The target is YafY, a putative DNA-binding transcriptional regulator from Acetobacteraceae, and the sequence used may represent only one domain of it. The site spans several strands and neighbouring loops, where nonpolar and charged side chains lie side by side.

Target sequence: MKIEIGKPSLPPVSITEIKQDFLMRYAGTKGESERRITVNGLNGEQLPNGEIRILTIKAFCHERNSPRSFKASSVKELIVPETGEVVTDILKWFREQEQ

Starting nanobody (VHH) binder: QVQLVETGGGLVQPGGSLRLSCTASGFDLGDYYMRWVRQAPGKGLEWLSGIFRSGTTTTYADSVKGRFTISRDNAKNTLYLQMNSLQPDDTAVYFCAALDLSGARGPGSYPPKDYWGQGTQVTVSS

Backbone model:
């Protein structure tokens, strides 16, 4: 008889009621692509140190004309079209906009 | 030496059209996020349109969508803005801008460099 007890999962985090266009370079399974996305949500998890790690970006993809979930680890660039700002921490960027 | 030079501005009547050009020297604009931005008299900067690298991904401010078309010819190192249905409130100095993305990677990356032209005046008046 074999009994395995896995680690507890980290607390899930869902961020909603956000909206922002980005230019994105995304490394999918078939290679890199450039996309215009309208982000409307973020999903992630809370780390033991209290920080939030974003795992998934929920957005409308204009090239596909459809909603999509993007793996955050596959995002190579995010750019705010209006300002040219390169966004390296999408959650921090959204928090700064509420100020 | 890095330089952007806008040309094609001038005086045009309402409803008219102009095509602006922005020629880059000292760098290959295909590696850059290229934008058009304008400044009307007594106002701040207004972003109009952007074109991502050498791909076809473009975006427009609502105020110009449907009237303006951004494009570029990487072989000629030149960015364009086709402006149609011009109105008096389009009167402004028009700038092109280039964002160097080659150093931008993720957390801890060197901040990107932003380069601007000197601008070209567009005046829409009867």
């Amino acid at each position: 008889m074999k009994i395995e007890i896995g680690k507890p999962s980290l607390p899930p985090v869902s961020i909603t009621e956000i909206k922002q266009d980005f230019l994105m370079r995304y490394a999918g399974t078939k290679g890199e692509s450039e996309r215009r996305i309208t982000v409307n949500g973020l999903n992630g998890e809370q780390l033991p140190n209290g920080e939030i790690r974003i795992l998934t970006i929920k957005a409308f993809c204009h090239e596909r004309n459809s909603p999509r979930s993007f793996k955050a680890s596959s995002v190579k660039e995010l750019i705010v079209p209006e300002t040219g700002e390169v966004v390296t921490d999408i959650l921090k960027w959204f928090r700064e906009q509420e100020q | 030496q890095v330089q952007l030079v806008e040309t094609g501005g001038g005086l045009v009547q309402p409803g008219g059209s102009l095509r602006l050009s922005c020629t880059a020297s000292g760098f290959d604009l295909g590696d850059y996020y290229m934008r058009w931005v304008r400044q009307a008299p007594g106002k701040g900067l207004e972003w109009l349109s952007g074109i991502f690298r050498s791909g076809t991904t473009t975006t427009y401010a609502d105020s110009v969508k449907g009237r303006f078309t951004i494009s570029r010819d990487n072989a000629k190192n030149t960015l364009y803005l086709q402006m149609n249905s011009l109105q008096p409130d389009d009167t402004a100095v028009y700038f092109c801008a280039a964002l160097d993305l080659s150093g931008a990677r993720g957390p801890g990356s060197y901040p990107p460099k932003d380069y601007w032209g000197q601008g070209t005046q567009v005046t829409v008046s009867s």

Numbering runs sequentially along each chain, without an antibody scheme. The target's strands present Leu23, Met24, Arg25, Glu34, Arg35, Arg36, Glu77 and Ile79, and its loops add Glu63, Pro81, Glu82, Gly84 and Val86. Every structure and binding outcome here comes from prediction, not measurement. Each design is made from and compared with the parent, the best design up to that point.

The first design mutates threonine 57 to valine in the binder's CDR2 loop. The threonine lies against target Arg35 and Arg36 and hydrogen-bonds to Glu63. The modelled interface after this mutation is plausibly more stable, and the design becomes the parent. Val57 gives up the hydrogen bond but packs against all three residues and Glu34, suggesting that their carbon portions suit a small nonpolar neighbour.

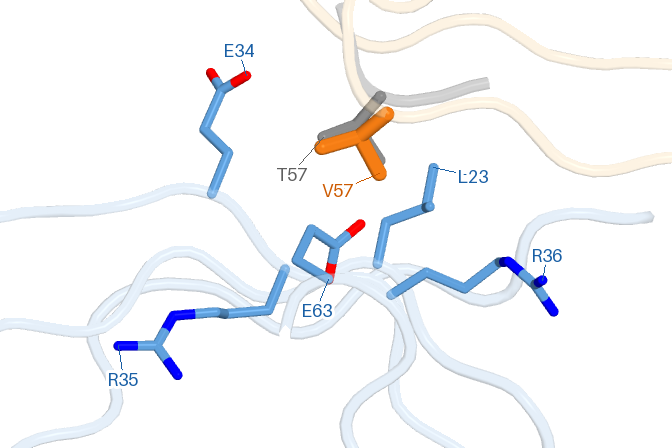
Threonine 57 to valine, with the old side chain gray, the new one orange, and target Leu23, Glu34, Arg35, Arg36 and Glu63 blue. Each close-up shows one of several predicted models, with close polar atoms joined by dashes; some don't hold up in repeat predictions, and the text doesn't count them.

In CDR1, tyrosine 33 to phenylalanine alters a residue that covers target Leu23, Ile79 and Pro81 and hydrogen-bonds to the Pro81 backbone. With this mutation, the binder is expected to underperform the parent by a wide margin. Phe33 keeps Leu23 and Ile79 but loses Pro81, and binder Pro112 leaves target Val86. Only a hydroxyl has been removed, so it probably secures this target loop.

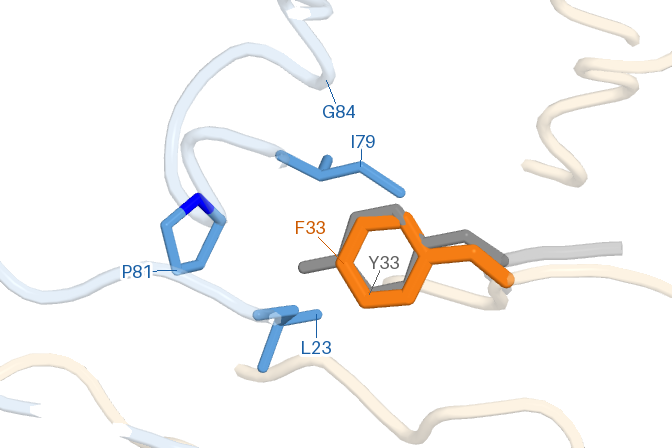
Tyrosine 33 to phenylalanine, beside target Leu23, Ile79, Pro81 and Gly84.

Leucine 101 to histidine changes a CDR3 residue resting on target Ile79. Predicted binding holds steady, and the parent is kept. His101 has no lasting contact, and binder Arg53 loses its salt bridge to target Glu34. Gains elsewhere may compensate: binder Tyr33 reaches target Gly84, and binder Arg35 hydrogen-bonds to the backbone of target Thr83.

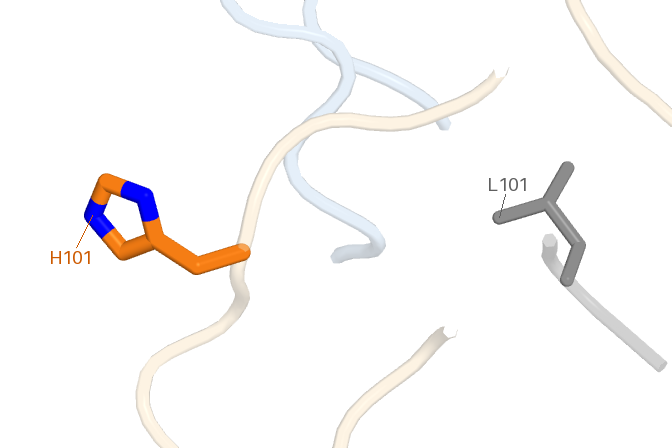
Leucine 101 to histidine, with the parent laid onto the new pose and no target residue near enough to draw.

Tyrosine 33 to asparagine puts a short amide in place of the ring that meets target Leu23, Ile79 and Pro81. The interface is predicted to be far less stable. The binder cannot be placed reliably, but asparagine is presumably too short and polar to span these residues.

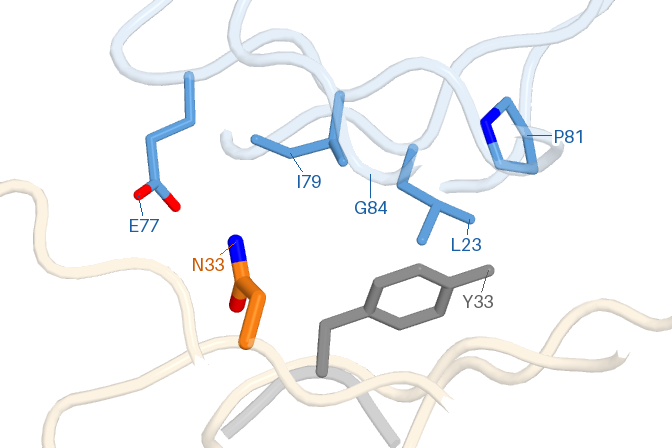
Tyrosine 33 to asparagine, with target Leu23, Glu77, Ile79, Pro81 and Gly84.

Valine 57 to glutamate introduces a charge where the valine touches target Glu34, Arg35, Arg36 and Glu63. As long as it is included, the binder is expected to fall far behind the parent. Its position on the target becomes uncertain. Repulsion from the two target glutamates, or the extra length, may outweigh any attraction to the arginines.

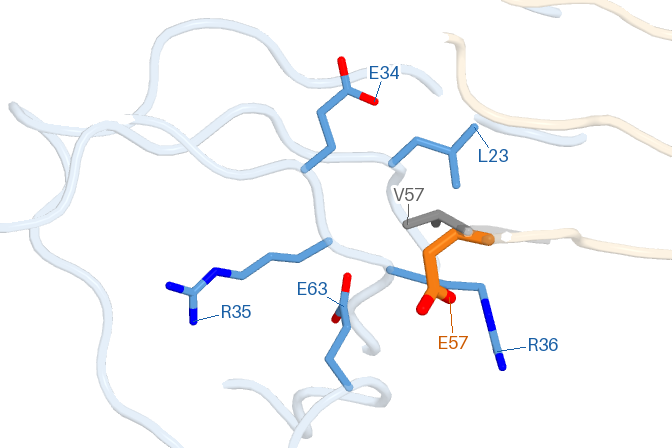
Valine 57 to glutamate, among target Leu23, Glu34, Arg35, Arg36 and Glu63.

Tyrosine 33 to arginine exchanges the ring on target Leu23, Ile79 and Pro81 for a long, positive side chain. The computed verdict is much worse binding. No dependable arrangement emerges, perhaps because a flexible, charged group fits this nonpolar patch poorly.

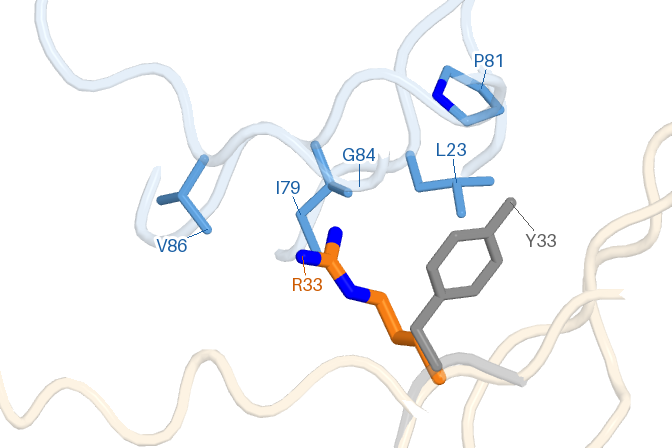
Tyrosine 33 to arginine, laid onto the parent's pose beside target Leu23, Ile79, Pro81, Gly84 and Val86.

In CDR2, phenylalanine 52 to asparagine replaces a ring lying against target Leu23, Glu34 and Ile79. The modelled interface is far less stable. The complex is too uncertain for contacts to be read, though lost hydrophobic cover over Leu23 and Ile79 is a likely cause.

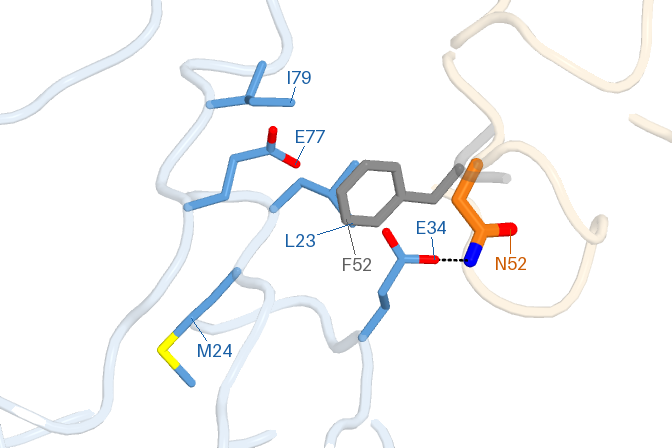
Phenylalanine 52 to asparagine, with target Leu23, Met24, Glu34, Glu77 and Ile79.

Tyrosine 33 to isoleucine offers a branched hydrocarbon to the tyrosine's partners, target Leu23, Ile79 and Pro81. This binder is predicted to underperform the parent. Ile33 only grazes Leu23 and Ile79, and binder Phe52 loses Ile79, although binder Arg35 gains a hydrogen bond to the target Thr83 backbone. Hydrophobicity apparently cannot replace tyrosine's reach and hydroxyl.

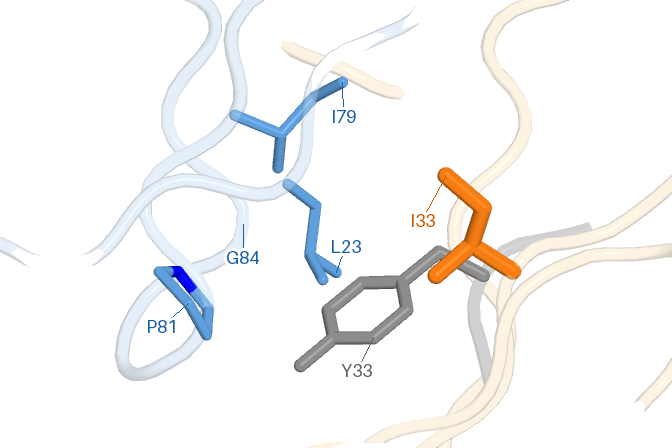
Tyrosine 33 to isoleucine, beside target Leu23, Ile79, Pro81 and Gly84.

Threonine 58 to aspartate changes a CDR2 residue whose backbone hydrogen-bonds to target Arg36. The verdict on predicted binding is steady, and the mutation is not carried forward. Asp58 packs against Arg36 and forms a salt bridge with it. The binder shifts, so that its Trp47, Phe52 and Leu99 gain contacts while its Tyr33 leaves target Ile79 and Pro81. These gains and losses seem to cancel.

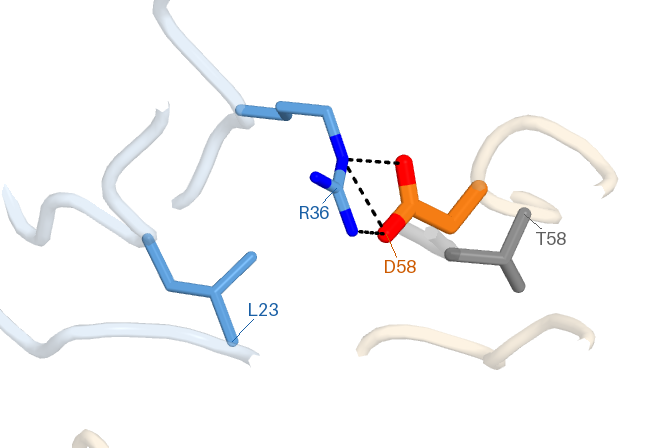
Threonine 58 to aspartate, near target Leu23 and Arg36.

Arginine 35 to tyrosine, in the binder's CDR1, replaces a residue that just brushes target Pro81. The computed interface is plausibly less stable. Tyr35 lightly touches target Thr83 instead, and binder Arg53 loses its salt bridge to target Glu34. That bridge also disappears with His101 at no net cost, so the contacts do not fully explain the result.

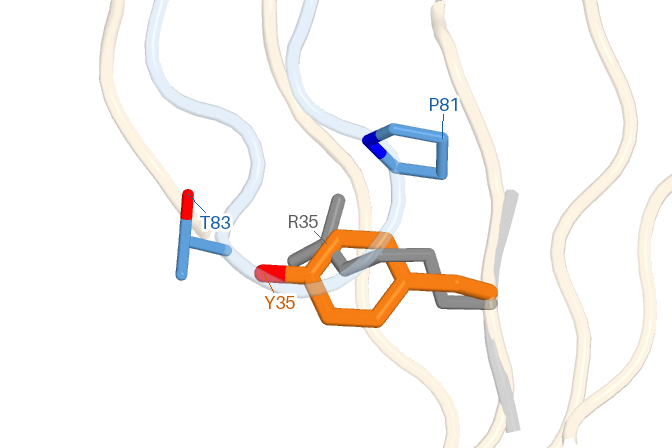
Binder arginine 35 to tyrosine, near target Pro81 and Thr83.

Arginine 53 to leucine removes a CDR2 charge that forms salt bridges with target Glu34 and Glu77 while sitting close to the positive target Arg25. With leucine included, the binder is expected to outbind the parent, and it becomes the new parent. Leu53 makes only glancing contact with the two glutamates. Relief from repulsion may be worth more than the salt bridges, which often contribute little when exposed to water.

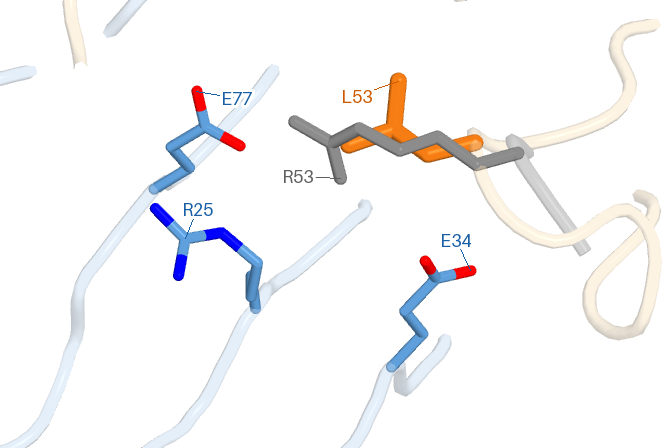
Arginine 53 to leucine, facing target Arg25, Glu34 and Glu77.

Leucine 53 to glutamine places a neutral, polar group where the leucine skims target Glu34 and Glu77. Predicted binding worsens. Gln53 hydrogen-bonds to target Arg25, while binder Val57 loses target Arg35. The new bond may not repay the lost packing and the cost of stripping water from the amide.

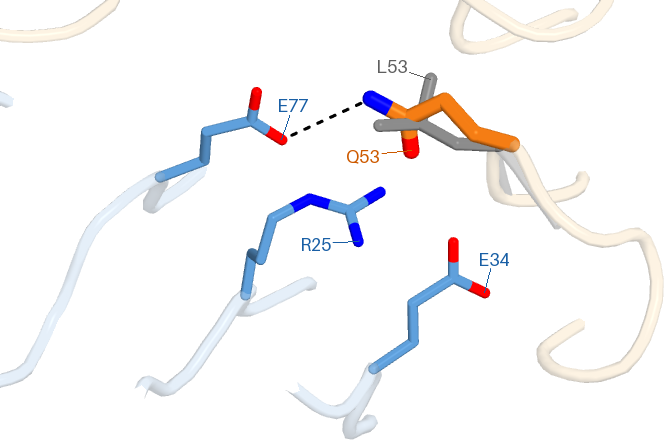
Leucine 53 to glutamine, facing target Arg25, Glu34 and Glu77.

Phenylalanine 52 to serine shortens a side chain that, in this parent, contacts target Leu23, Met24, Glu34 and Ile79. The resulting interface is modelled as far less stable. Ser52 hydrogen-bonds to Glu34, and binder Val57 and Thr59 reach target Leu23 and Arg36, respectively. As with asparagine, a small polar group seems unable to replace the ring's broad packing.

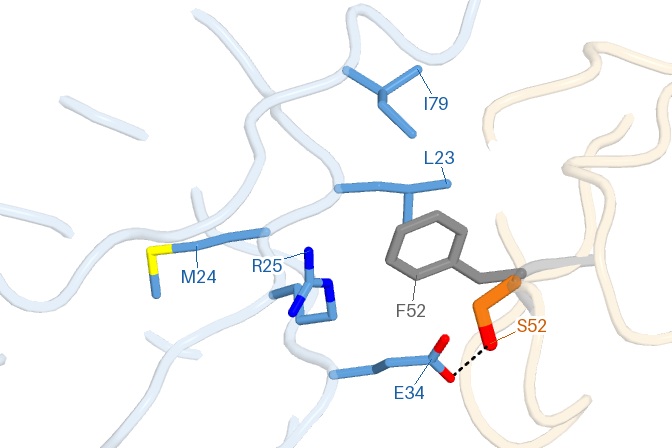
Phenylalanine 52 to serine, with target Leu23, Met24, Arg25, Glu34 and Ile79.

Tyrosine 33 to leucine replaces a ring that now touches target Gly84 as well as Leu23, Ile79 and Pro81. The binder is predicted to trail far behind the parent. Leu33 retains only Leu23 and Ile79, just as phenylalanine does, again suggesting that the link to Pro81 matters.

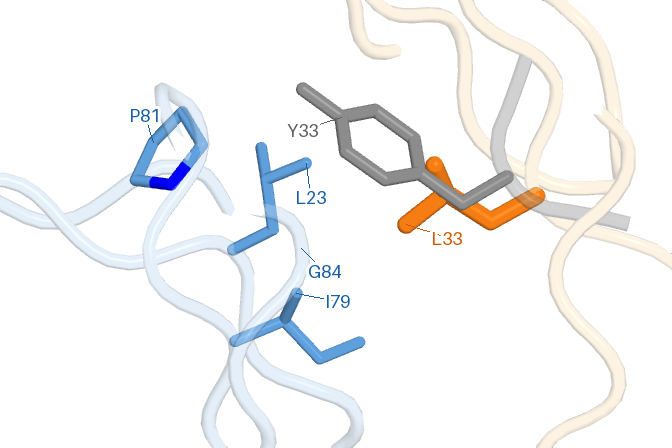
Tyrosine 33 to leucine, beside target Leu23, Ile79, Pro81 and Gly84.

Leucine 29 to phenylalanine enlarges a CDR1 residue with no persistent target contact. Computed binding improves, and this design becomes the parent. Phe29 also stays off the target, but binder Phe52 gains contact with target Arg25. The larger residue may adjust the loops from within, although the contacts cannot establish this.

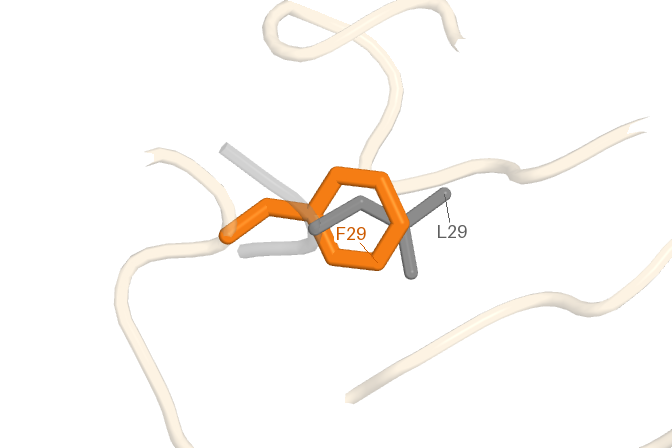
Leucine 29 to phenylalanine, with no target residue near enough to draw.

Leucine 53 to proline changes a residue now in light contact with target Arg25, Glu34 and Glu77. The predicted interface is far less stable. Pro53 rests on Arg25 and the binder shifts, its Asp31 backbone bonding to Arg25 and its Trp47 meeting target Thr83 and Gly84. Binder Tyr33 loses target Leu23 and Pro81, including the hydrogen bond. Proline's constrained backbone probably reshapes CDR2 and displaces the binder.

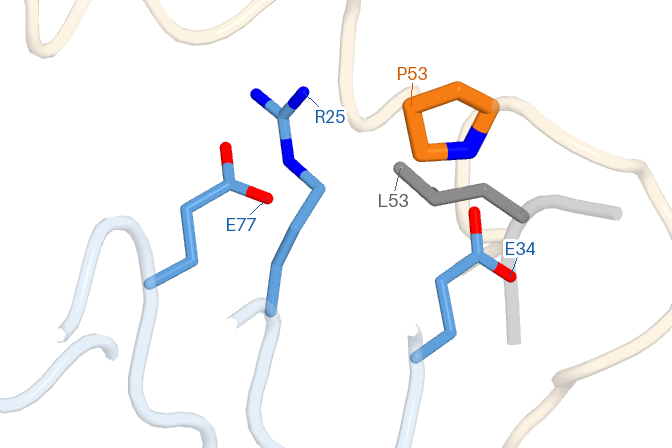
Leucine 53 to proline, facing target Arg25, Glu34 and Glu77.

The best design of the series combines threonine 57 to valine, arginine 53 to leucine and leucine 29 to phenylalanine. It ranks far above the start in predicted binding, and its interface is modelled with confidence.

Final sequence: QVQLVETGGGLVQPGGSLRLSCTASGFDFGDYYMRWVRQAPGKGLEWLSGIFLSGTVTTYADSVKGRFTISRDNAKNTLYLQMNSLQPDDTAVYFCAALDLSGARGPGSYPPKDYWGQGTQVTVSS

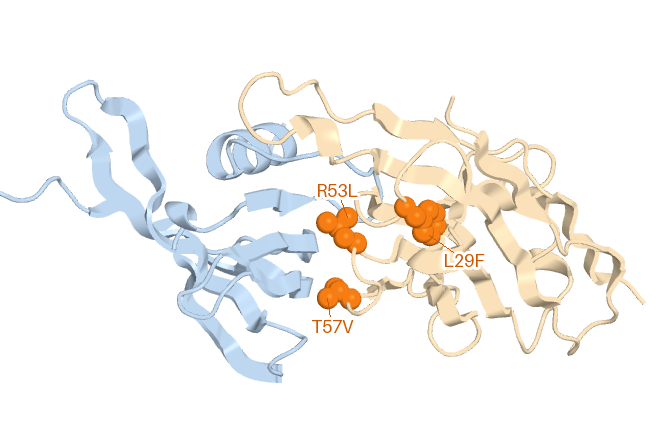
The whole final complex, with the target pale blue, the binder pale orange, and side chains that differ from the start as orange spheres.

Against this target, the predictions favor two aromatic binder residues over Leu23 and Ile79. Position 33 prefers tyrosine, which also bonds to the target Pro81 backbone, over every replacement tried, and position 52 prefers phenylalanine to small polar residues. Beside the charged target residues, the predictions favor nonpolar side chains, valine at 57 and leucine at 53, while phenylalanine at 29 appears to help indirectly.

Around this core, binder Trp47 and Thr59 meet target Pro81, and Ser54, Thr58 and Arg105 make polar contacts with target Glu34, Arg36 and Glu77, respectively. Binder positions 58 and 101 each tolerate the one substitution tried. The predictions disfavor losing either central ring or the Tyr33 hydroxyl, as well as glutamate at 57, tyrosine at 35, and arginine, glutamine or especially proline at 53. On this surface, they generally reward preserved packing more than an added hydrogen bond or salt bridge.